# Refining a minibinder against EspC

Our target was excreted virulence factor EspC from Saccharothrix.

Target sequence: MFTADTGRMRASAKRFRQAGDRVEVASGALAGTEVPGGAFGESGPGPRTAAVLDAAVARRTEGLRRRRHSLADIADRIERDADTYDDTDNANSDDITRAGAQ

Starting binder: PKTKLVSFLELFNNPAELEEFVVALLVHGPATIENVRKVLSRIGVPPTEKSVQNMLKIMKRFKKAHEADEETDDALDKFLK

Co-folded model of the target and the binder:
Amino acid sequence: MFTADTGRMRASAKRFRQAGDRVEVASGALAGTEVPGGAFGESGPGPRTAAVLDAAVARRTEGLRRRRHSLADIADRIERDADTYDDTDNANSDDITRAGAQ
Amino acid sequence: PKTKLVSFLELFNNPAELEEFVVALLVHGPATIENVRKVLSRIGVPPTEKSVQNMLKIMKRFKKAHEADEETDDALDKFLK
Repeated sequence: MFTADTGRMRASAKRFRQAGDRVEVASGALAGTEVPGGAFGESGPGPRTAAVLDAAVARRTEGLRRRRHSLADIADRIERDADTYDDTDNANSDDITRAGAQ
Repeated sequence: PKTKLVSFLELFNNPAELEEFVVALLVHGPATIENVRKVLSRIGVPPTEKSVQNMLKIMKRFKKAHEADEETDDALDKFLK
């Protein structure tokens, strides 16, 4: 027999939403980071360092945006499953109450 | 003596691999001026005030991003398994 603790499920969904919020903050800060070509000087490894970091900023920002979306989807799914289990429990409780009143 | 700094940058023709290496240099240790100077010295970038401040800002943002990514990555793996 499967038995769910919907309180634990909803707490997990909340933690995933909170993690998504932290990811969104990090993504926004990273997206606002400008790395101009001269940020590390105009000679030696400076220009390539700036180019590498600029590309890394863009790549990591996009990855974090995808991660936030996935976390929101997971949280939504958990909440729907918890709602289903609560609805089932409520229907069963209502049935028991009606029978007992007879 | 001259090191193979050009070879260091040439080790990573794939931007994702170079990103991982540079991010690893940035997230090891604290986001401090001392650590930034060590990182800049290691990659051969002169530690001028501007380069130090630029790298420090970038380091802090990458560390936060890395921490958020690792925390959610671990949580997702544990939850899905």

Nothing here was measured; structures and outcomes alike were computed.

## Round 1

We began with binder mutations Glu20Leu, Arg61Gln and Ala65Val. Glu20 had no steady partner, Arg61 hydrogen-bonded to target Ala29 and Thr33, and Ala65 grazed the surface. What we got was a predicted decline in binding.

Val65 packed more closely, but Gln61 merely rested on target Leu30. The lost hydrogen bonds may have outweighed the packing.

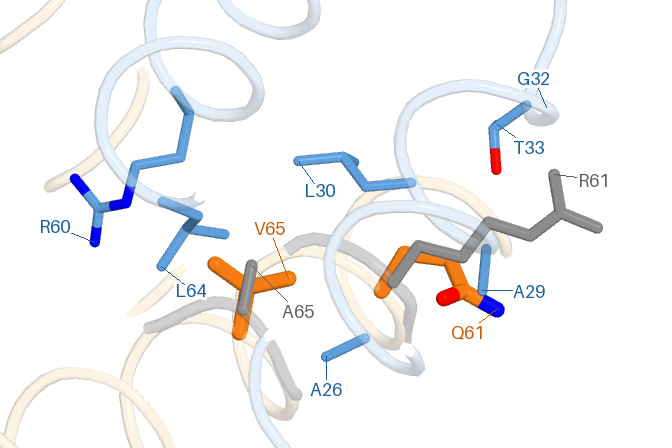
Ala65Val and Arg61Gln near target Leu30 and Thr33, with old side chains gray, new ones orange and target residues blue. These views use one predicted model apiece and draw its polar contacts as dashes; a bond that most other predictions lack is treated as absent in the text.

## Round 2

Next came Leu18Val, Leu40Met and Ala75Asn. The leucines touched target Val52 and Phe40, respectively, and Ala75 brushed target Phe16. EspC was predicted to find this a looser partner.

Val18 kept its contact, but Met40 and Asn75 only skimmed the target. Weaker packing against its Phe40 plausibly contributed.

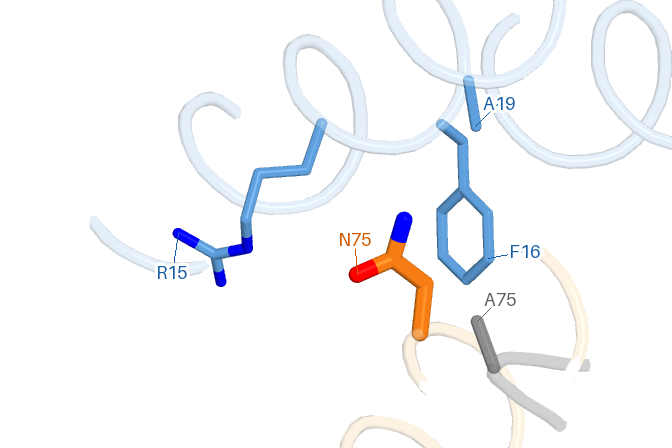
Ala75Asn beside target Arg15, Phe16 and Ala19.

## Round 3

Leu9Ile, Arg61His and Ala65Thr changed a contact with target Arg48 and revisited two positions near target Ala29 and Leu30. Modelled binding moved neither up nor down.

Ile9 loosened, but His61 kept the hydrogen bond to target Thr33 and Thr65 bonded to target Arg60, perhaps compensating.

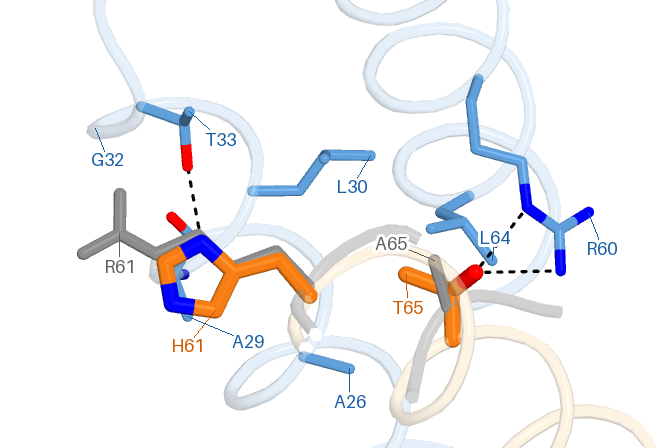
Arg61His and Ala65Thr near target Thr33 and Arg60.

## Round 4

Glu20Arg, Asp69Arg and Glu71Leu replaced three acids, the last two paired with target Arg67 and Arg22. The result was essentially no shift in predicted binding.

Both salt bridges vanished, and Arg69 packed against target Leu64. Those bridges were apparently dispensable, as exposed ones often are.

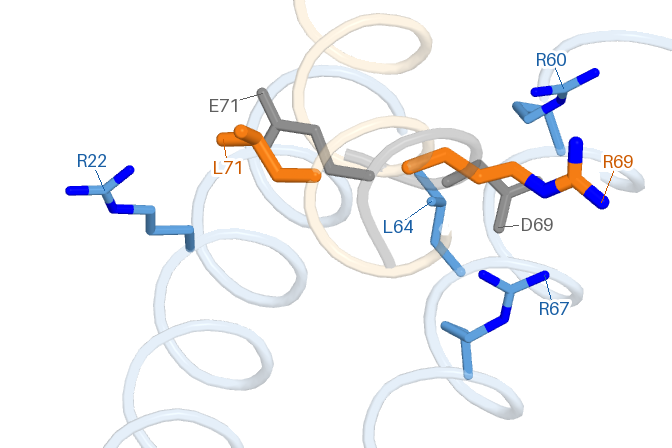
Asp69Arg and Glu71Leu with target Arg22, Leu64 and Arg67.

## Round 5

In Leu40Thr, Ala75Gly and Leu76Lys, the first site touched target Phe40 and the others lay by target Phe16. EspC met a looser partner, by prediction.

All three contacts disappeared, and Lys76 approached target Arg67. Lost hydrophobic cover and charge repulsion were both plausible costs.

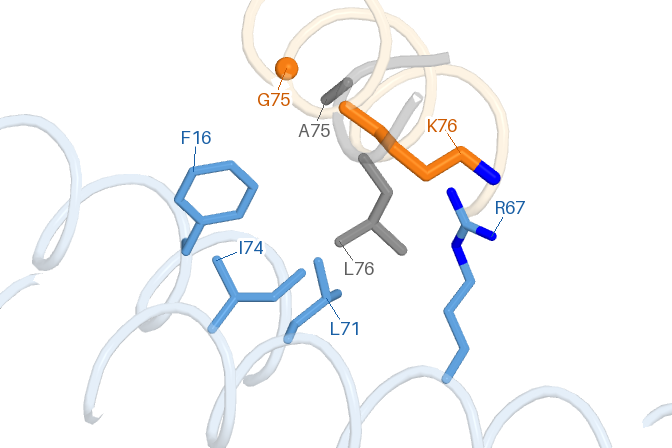
Leu76Lys and Ala75Gly near target Phe16 and Arg67.

## Round 6

Then came Leu9Phe, Leu40Phe and Phe62Ser. The leucines touched target Arg48 and Phe40, while Phe62 nestled among target Leu30, Ala56, Val57 and Arg60. Relative to the running best, modelled binding moved sharply downward.

Phe9 lost contact, and Ser62 scarcely reached target Leu30, probably leaving a hydrophobic pocket unfilled.

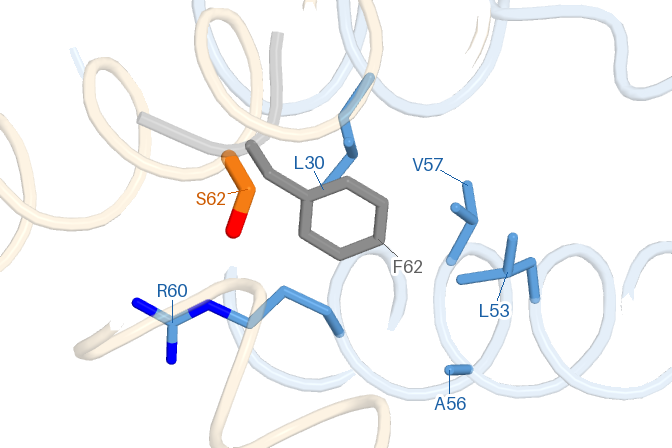
Phe62Ser among target Leu30, Ala56, Val57 and Arg60.

## Round 7

Ala16Trp, Phe62Val and Asp73Trp altered a faint contact with target Arg59, that same pocket, and a salt bridge to target Arg67. We got a decline in predicted binding.

The tryptophans lay against those arginines, but Val62 only grazed target Leu30. The pocket seemed to need size as well as hydrophobicity.

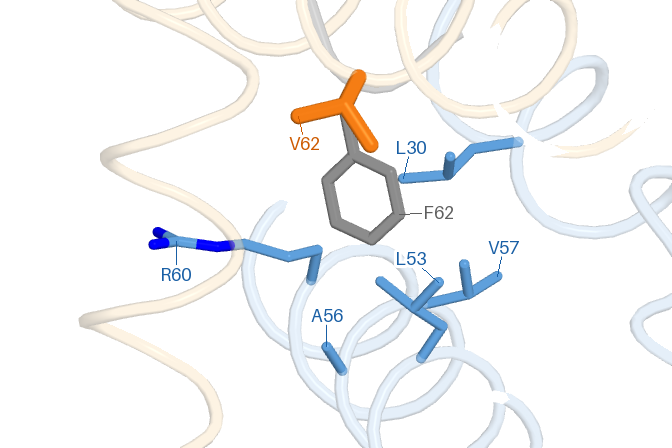
Phe62Val among target Leu30, Ala56, Val57 and Arg60.

## Round 8

With Leu9Ala, Val22Ile and Ala75Leu, the old partners were target Arg48, Leu53 and, faintly, Phe16. EspC was predicted to find this a tighter partner, and it became the running best.

Ala9 let go, but Ile22 added target Val52, and Leu75 settled against target Arg15 and Phe16. The larger hydrophobic side chains probably filled spare room, though neither was tested alone.

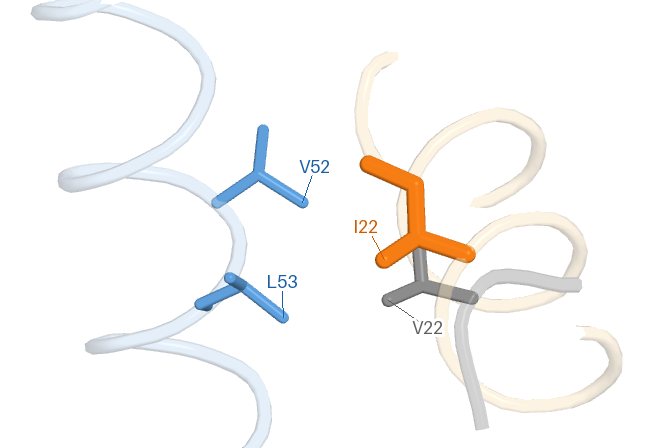
Val22Ile against target Val52 and Leu53.

## Round 9

Glu19Lys, Asp69Ala and Glu71Asp changed acids that bridged to the target: the first to Arg59, the second to Arg60 and Arg67, the third to Arg22. Computed binding moved downward.

All those bridges broke, and Lys19 faced target Arg59. Since round 4 had tolerated losing the acids at 69 and 71, the charge reversal was the likeliest cause.

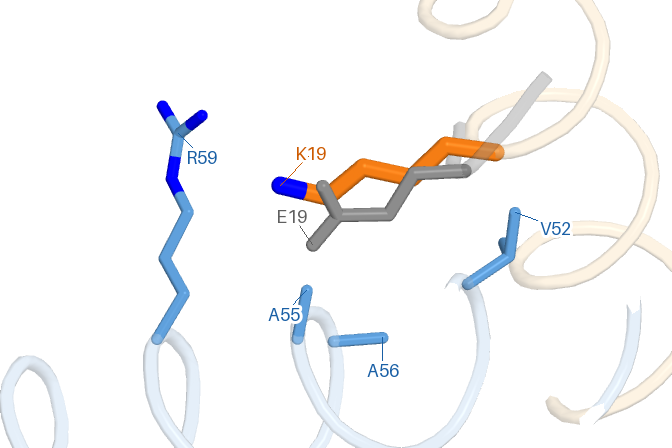
Glu19Lys near target Val52, Ala56 and Arg59.

## Round 10

Ile43Met, Ser51Val and Thr72Asp followed. Ile43 touched target Thr49, Ser51 target Phe40, and Thr72 target Arg67 and Leu71. Out came a large predicted decline.

The new residues kept those partners, so the contacts did not explain it. Partly burying aspartate's charge was one possibility.

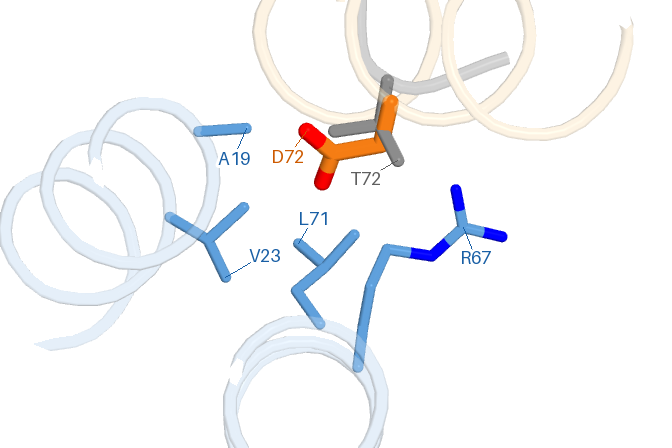
Thr72Asp beside target Arg67 and Leu71.

## Round 11

Asp73Glu, Leu76Gln and Phe79Asp altered a bridge to target Arg67 and two residues covering target Phe16. The model gave EspC a looser partner.

Glu73 lost the bridge. Gln76 and Asp79 found polar partners, but position 79 lost target Ser12 and Ile78. Polar bonds seemed a poor exchange for hydrophobic bulk.

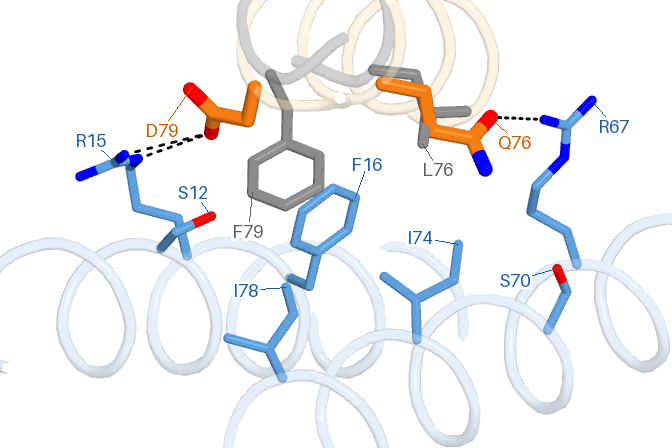
Leu76Gln and Phe79Asp near target Arg15, Phe16, Arg67 and Ile78.

## Round 12

Lys50Leu and Met55Arg accompanied Phe79Asp, again beside target Phe16. Lys50 had touched target Ala39, and Met55 target Phe40 and Leu53. Predicted binding moved far downward.

Leu50 disengaged, Arg55 lost target Leu53, and binder Asn54 lost its hydrogen bond. A charge in this hydrophobic patch probably compounded any cost at 79.

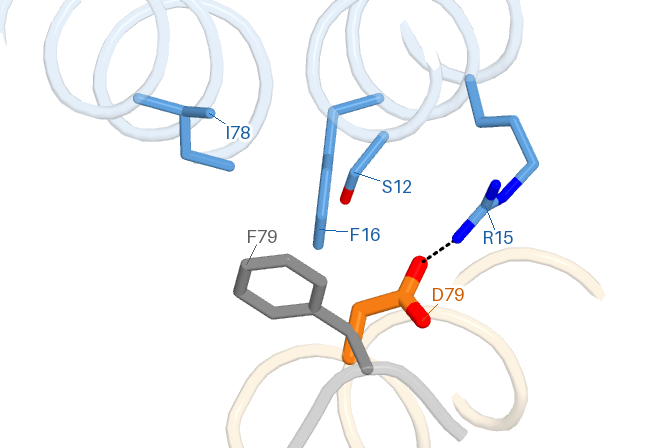
Phe79Asp with target Ser12, Arg15, Phe16 and Ile78.

## Round 13

Next were Val45Ile, Lys64Leu and Asp69Lys. Val45 touched target Phe40, Pro45 and Thr49, Lys64 brushed target Ala26, and Asp69 bridged target Arg60 and Arg67. We got a predicted improvement, and all three were carried forward.

Ile45 reached target Gly46, and Leu64 packed against target Ala26. Although Lys69 sat near a like charge, target Arg60 now engaged binder Glu19, Glu20 and Val23. That change of partners may have helped, alongside the packing.

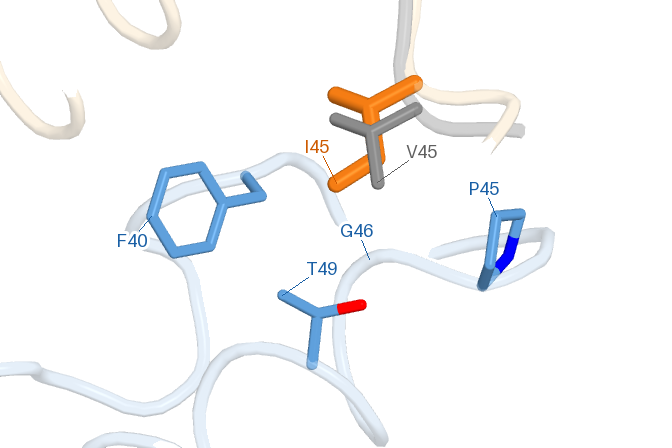
Val45Ile near target Phe40, Pro45, Gly46 and Thr49.

## Round 14

Met55Val, Lys69Tyr and Thr72Asn changed the methionine spanning target Phe40 and Leu53 and two residues beside target Arg67. EspC was predicted to find this a much looser partner.

Tyr69 gained packing, but Val55 fell short of target Leu53, Asn72 lacked threonine's hydrogen bond, and the new network around target Arg60 dissolved. Any of these could have mattered.

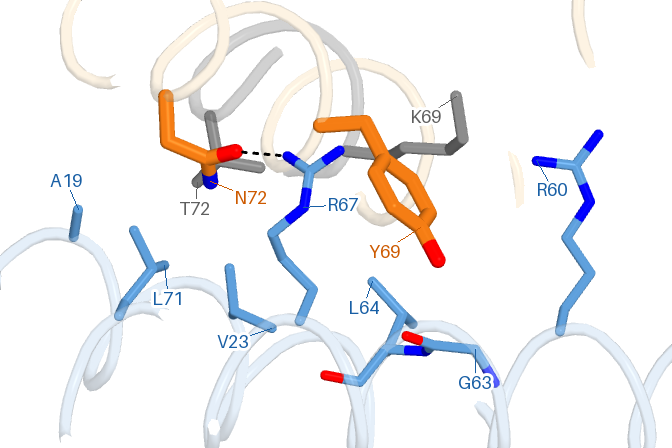
Thr72Asn and Lys69Tyr near target Leu64, Arg67 and Leu71.

## Round 15

Leu64Ile, Glu71Thr and Asp73Glu involved contacts with target Ala26, Arg22 and Arg67, respectively. Per the model, binding stayed about level.

Ile64 and Glu73 kept their partners, while Thr71 had none. Again, the bridge to target Arg22 looked expendable.

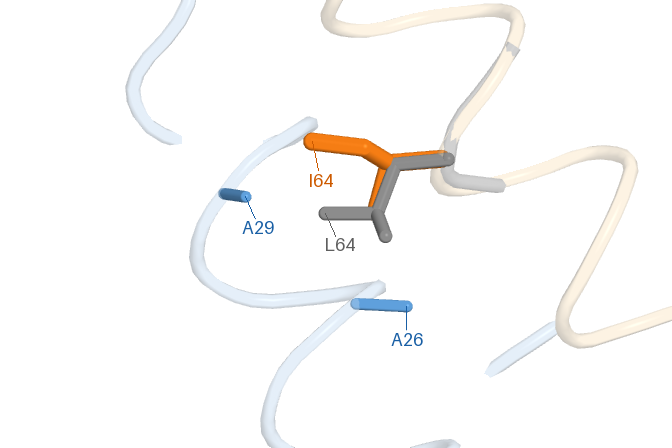
Leu64Ile beside target Ala26 and Ala29.

## Round 16

Then came Lys57Arg, Arg61Lys and Thr72Ala. Lys57 had no regular partner, Arg61 hydrogen-bonded to target Ala29 and Thr33, and Thr72 to target Arg67. The result was improved predicted binding and a new running best.

Lys61 and Ala72 packed without those bonds, while Arg57 bonded to the backbone of target Glu34 and binder Leu26 reached target Leu53. The gains apparently outweighed the losses, though no single mutation could be credited.

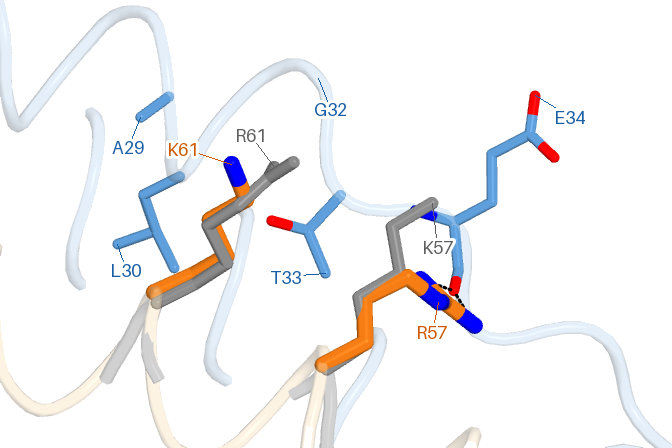
Arg61Lys and Lys57Arg near target Ala29, Thr33 and Glu34.

## Round 17

Ile58Leu, Lys61Val and Lys69Asp followed. Ile58 touched target Val35 and Phe40, Lys61 target Ala29 and Thr33, and Lys69 target Arg67. EspC got a looser partner, the model said.

Leu58 broadened its packing and Asp69 regained its bridges, but target Arg60 left binder positions 19, 20 and 23. That trade may have been unfavorable.

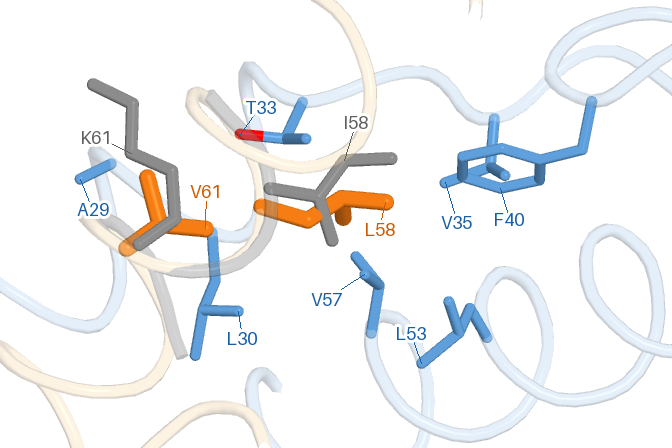
Ile58Leu and Lys61Val among target Ala29, Thr33, Val35 and Phe40.

## Round 18

Glu19His, Val23Glu and Met55Gln replaced the acid bridging target Arg59 and Arg60, a valine against the latter, and the methionine on target Phe40 and Leu53. Modelled binding moved steeply downward.

Glu23 took over both bridges, but Gln55 hardly reached its partners. Losing methionine's packing was a likely cause, consistent with rounds 12 and 14.

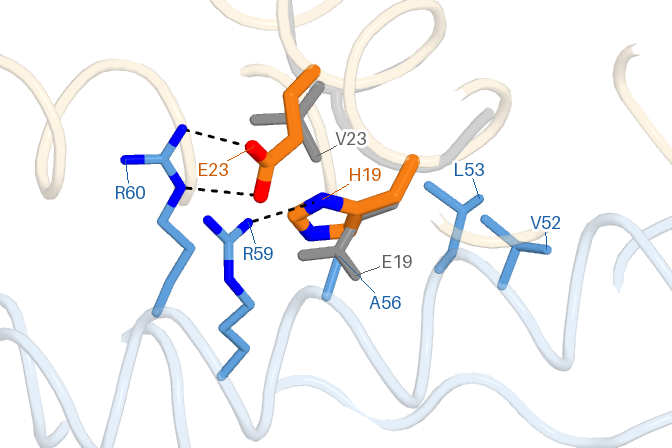
Glu19His and Val23Glu near target Ala56, Arg59 and Arg60.

## Round 19

Ser51Gly, Arg57Met and Lys69Glu altered contacts with target Phe40, Glu34 and Arg67, respectively. What we got was a predicted decline.

Gly51 made only slight contact, and Met57 lost the backbone bond. Glu69 paired with target Arg60, seemingly drawing it from binder Glu19 and Glu20, as aspartate had.

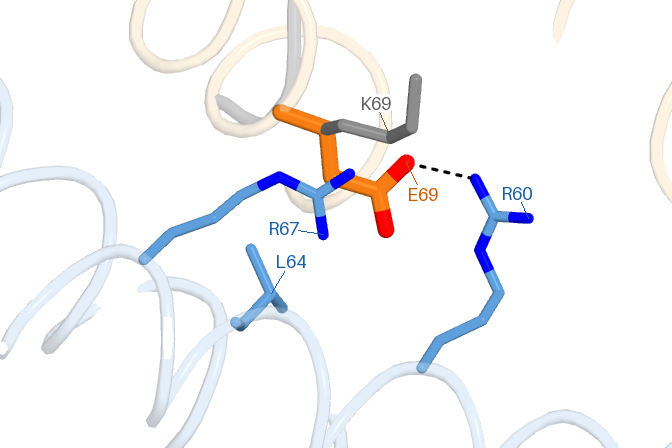
Lys69Glu with target Arg60, Leu64 and Arg67.

## What this target wants from a binder

The best design combined the mutations of rounds 8, 13 and 16, and was predicted to bind far better than the start.

Final binder: PKTKLVSFAELFNNPAELEEFIVALLVHGPATIENVRKVLSRIGIPPTEKSVQNMLRIMKKFKLAHEAKEEADDLLDKFLK

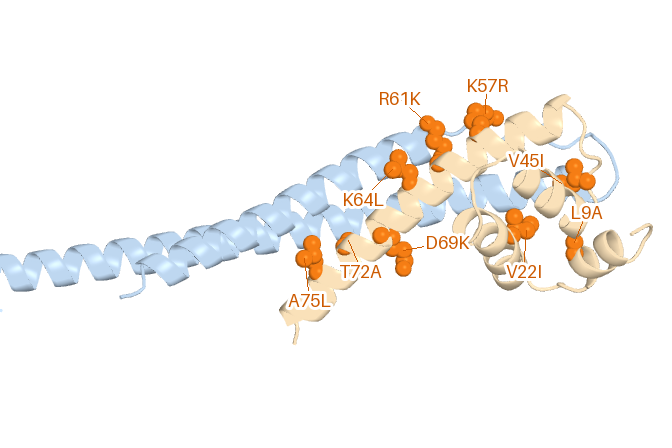
The final complex, with the target pale blue, the binder pale orange and the changed side chains as orange spheres.

The predictions favored a hydrophobic core: Met55 across target Phe40 and Leu53, and a large aromatic at 62, between target Leu30 and Val57. Around it they favored Ile22, Ile45 and Leu64, with Leu75 and Phe79 covering target Phe16. Because mutations came in groups, each preference remained an inference.

Among polar contacts, they favored an acid at 19 facing target Arg59 and Arg60, and Asn54 and Arg57 bonding to the target's loop backbone. The salt bridge at binder position 71 appeared optional.

They disfavored shrinking Phe62, replacing Met55, making 76 or 79 polar, putting lysine at 19 or aspartate at 72, and restoring an acid at 69, where it seemed to compete for target Arg60.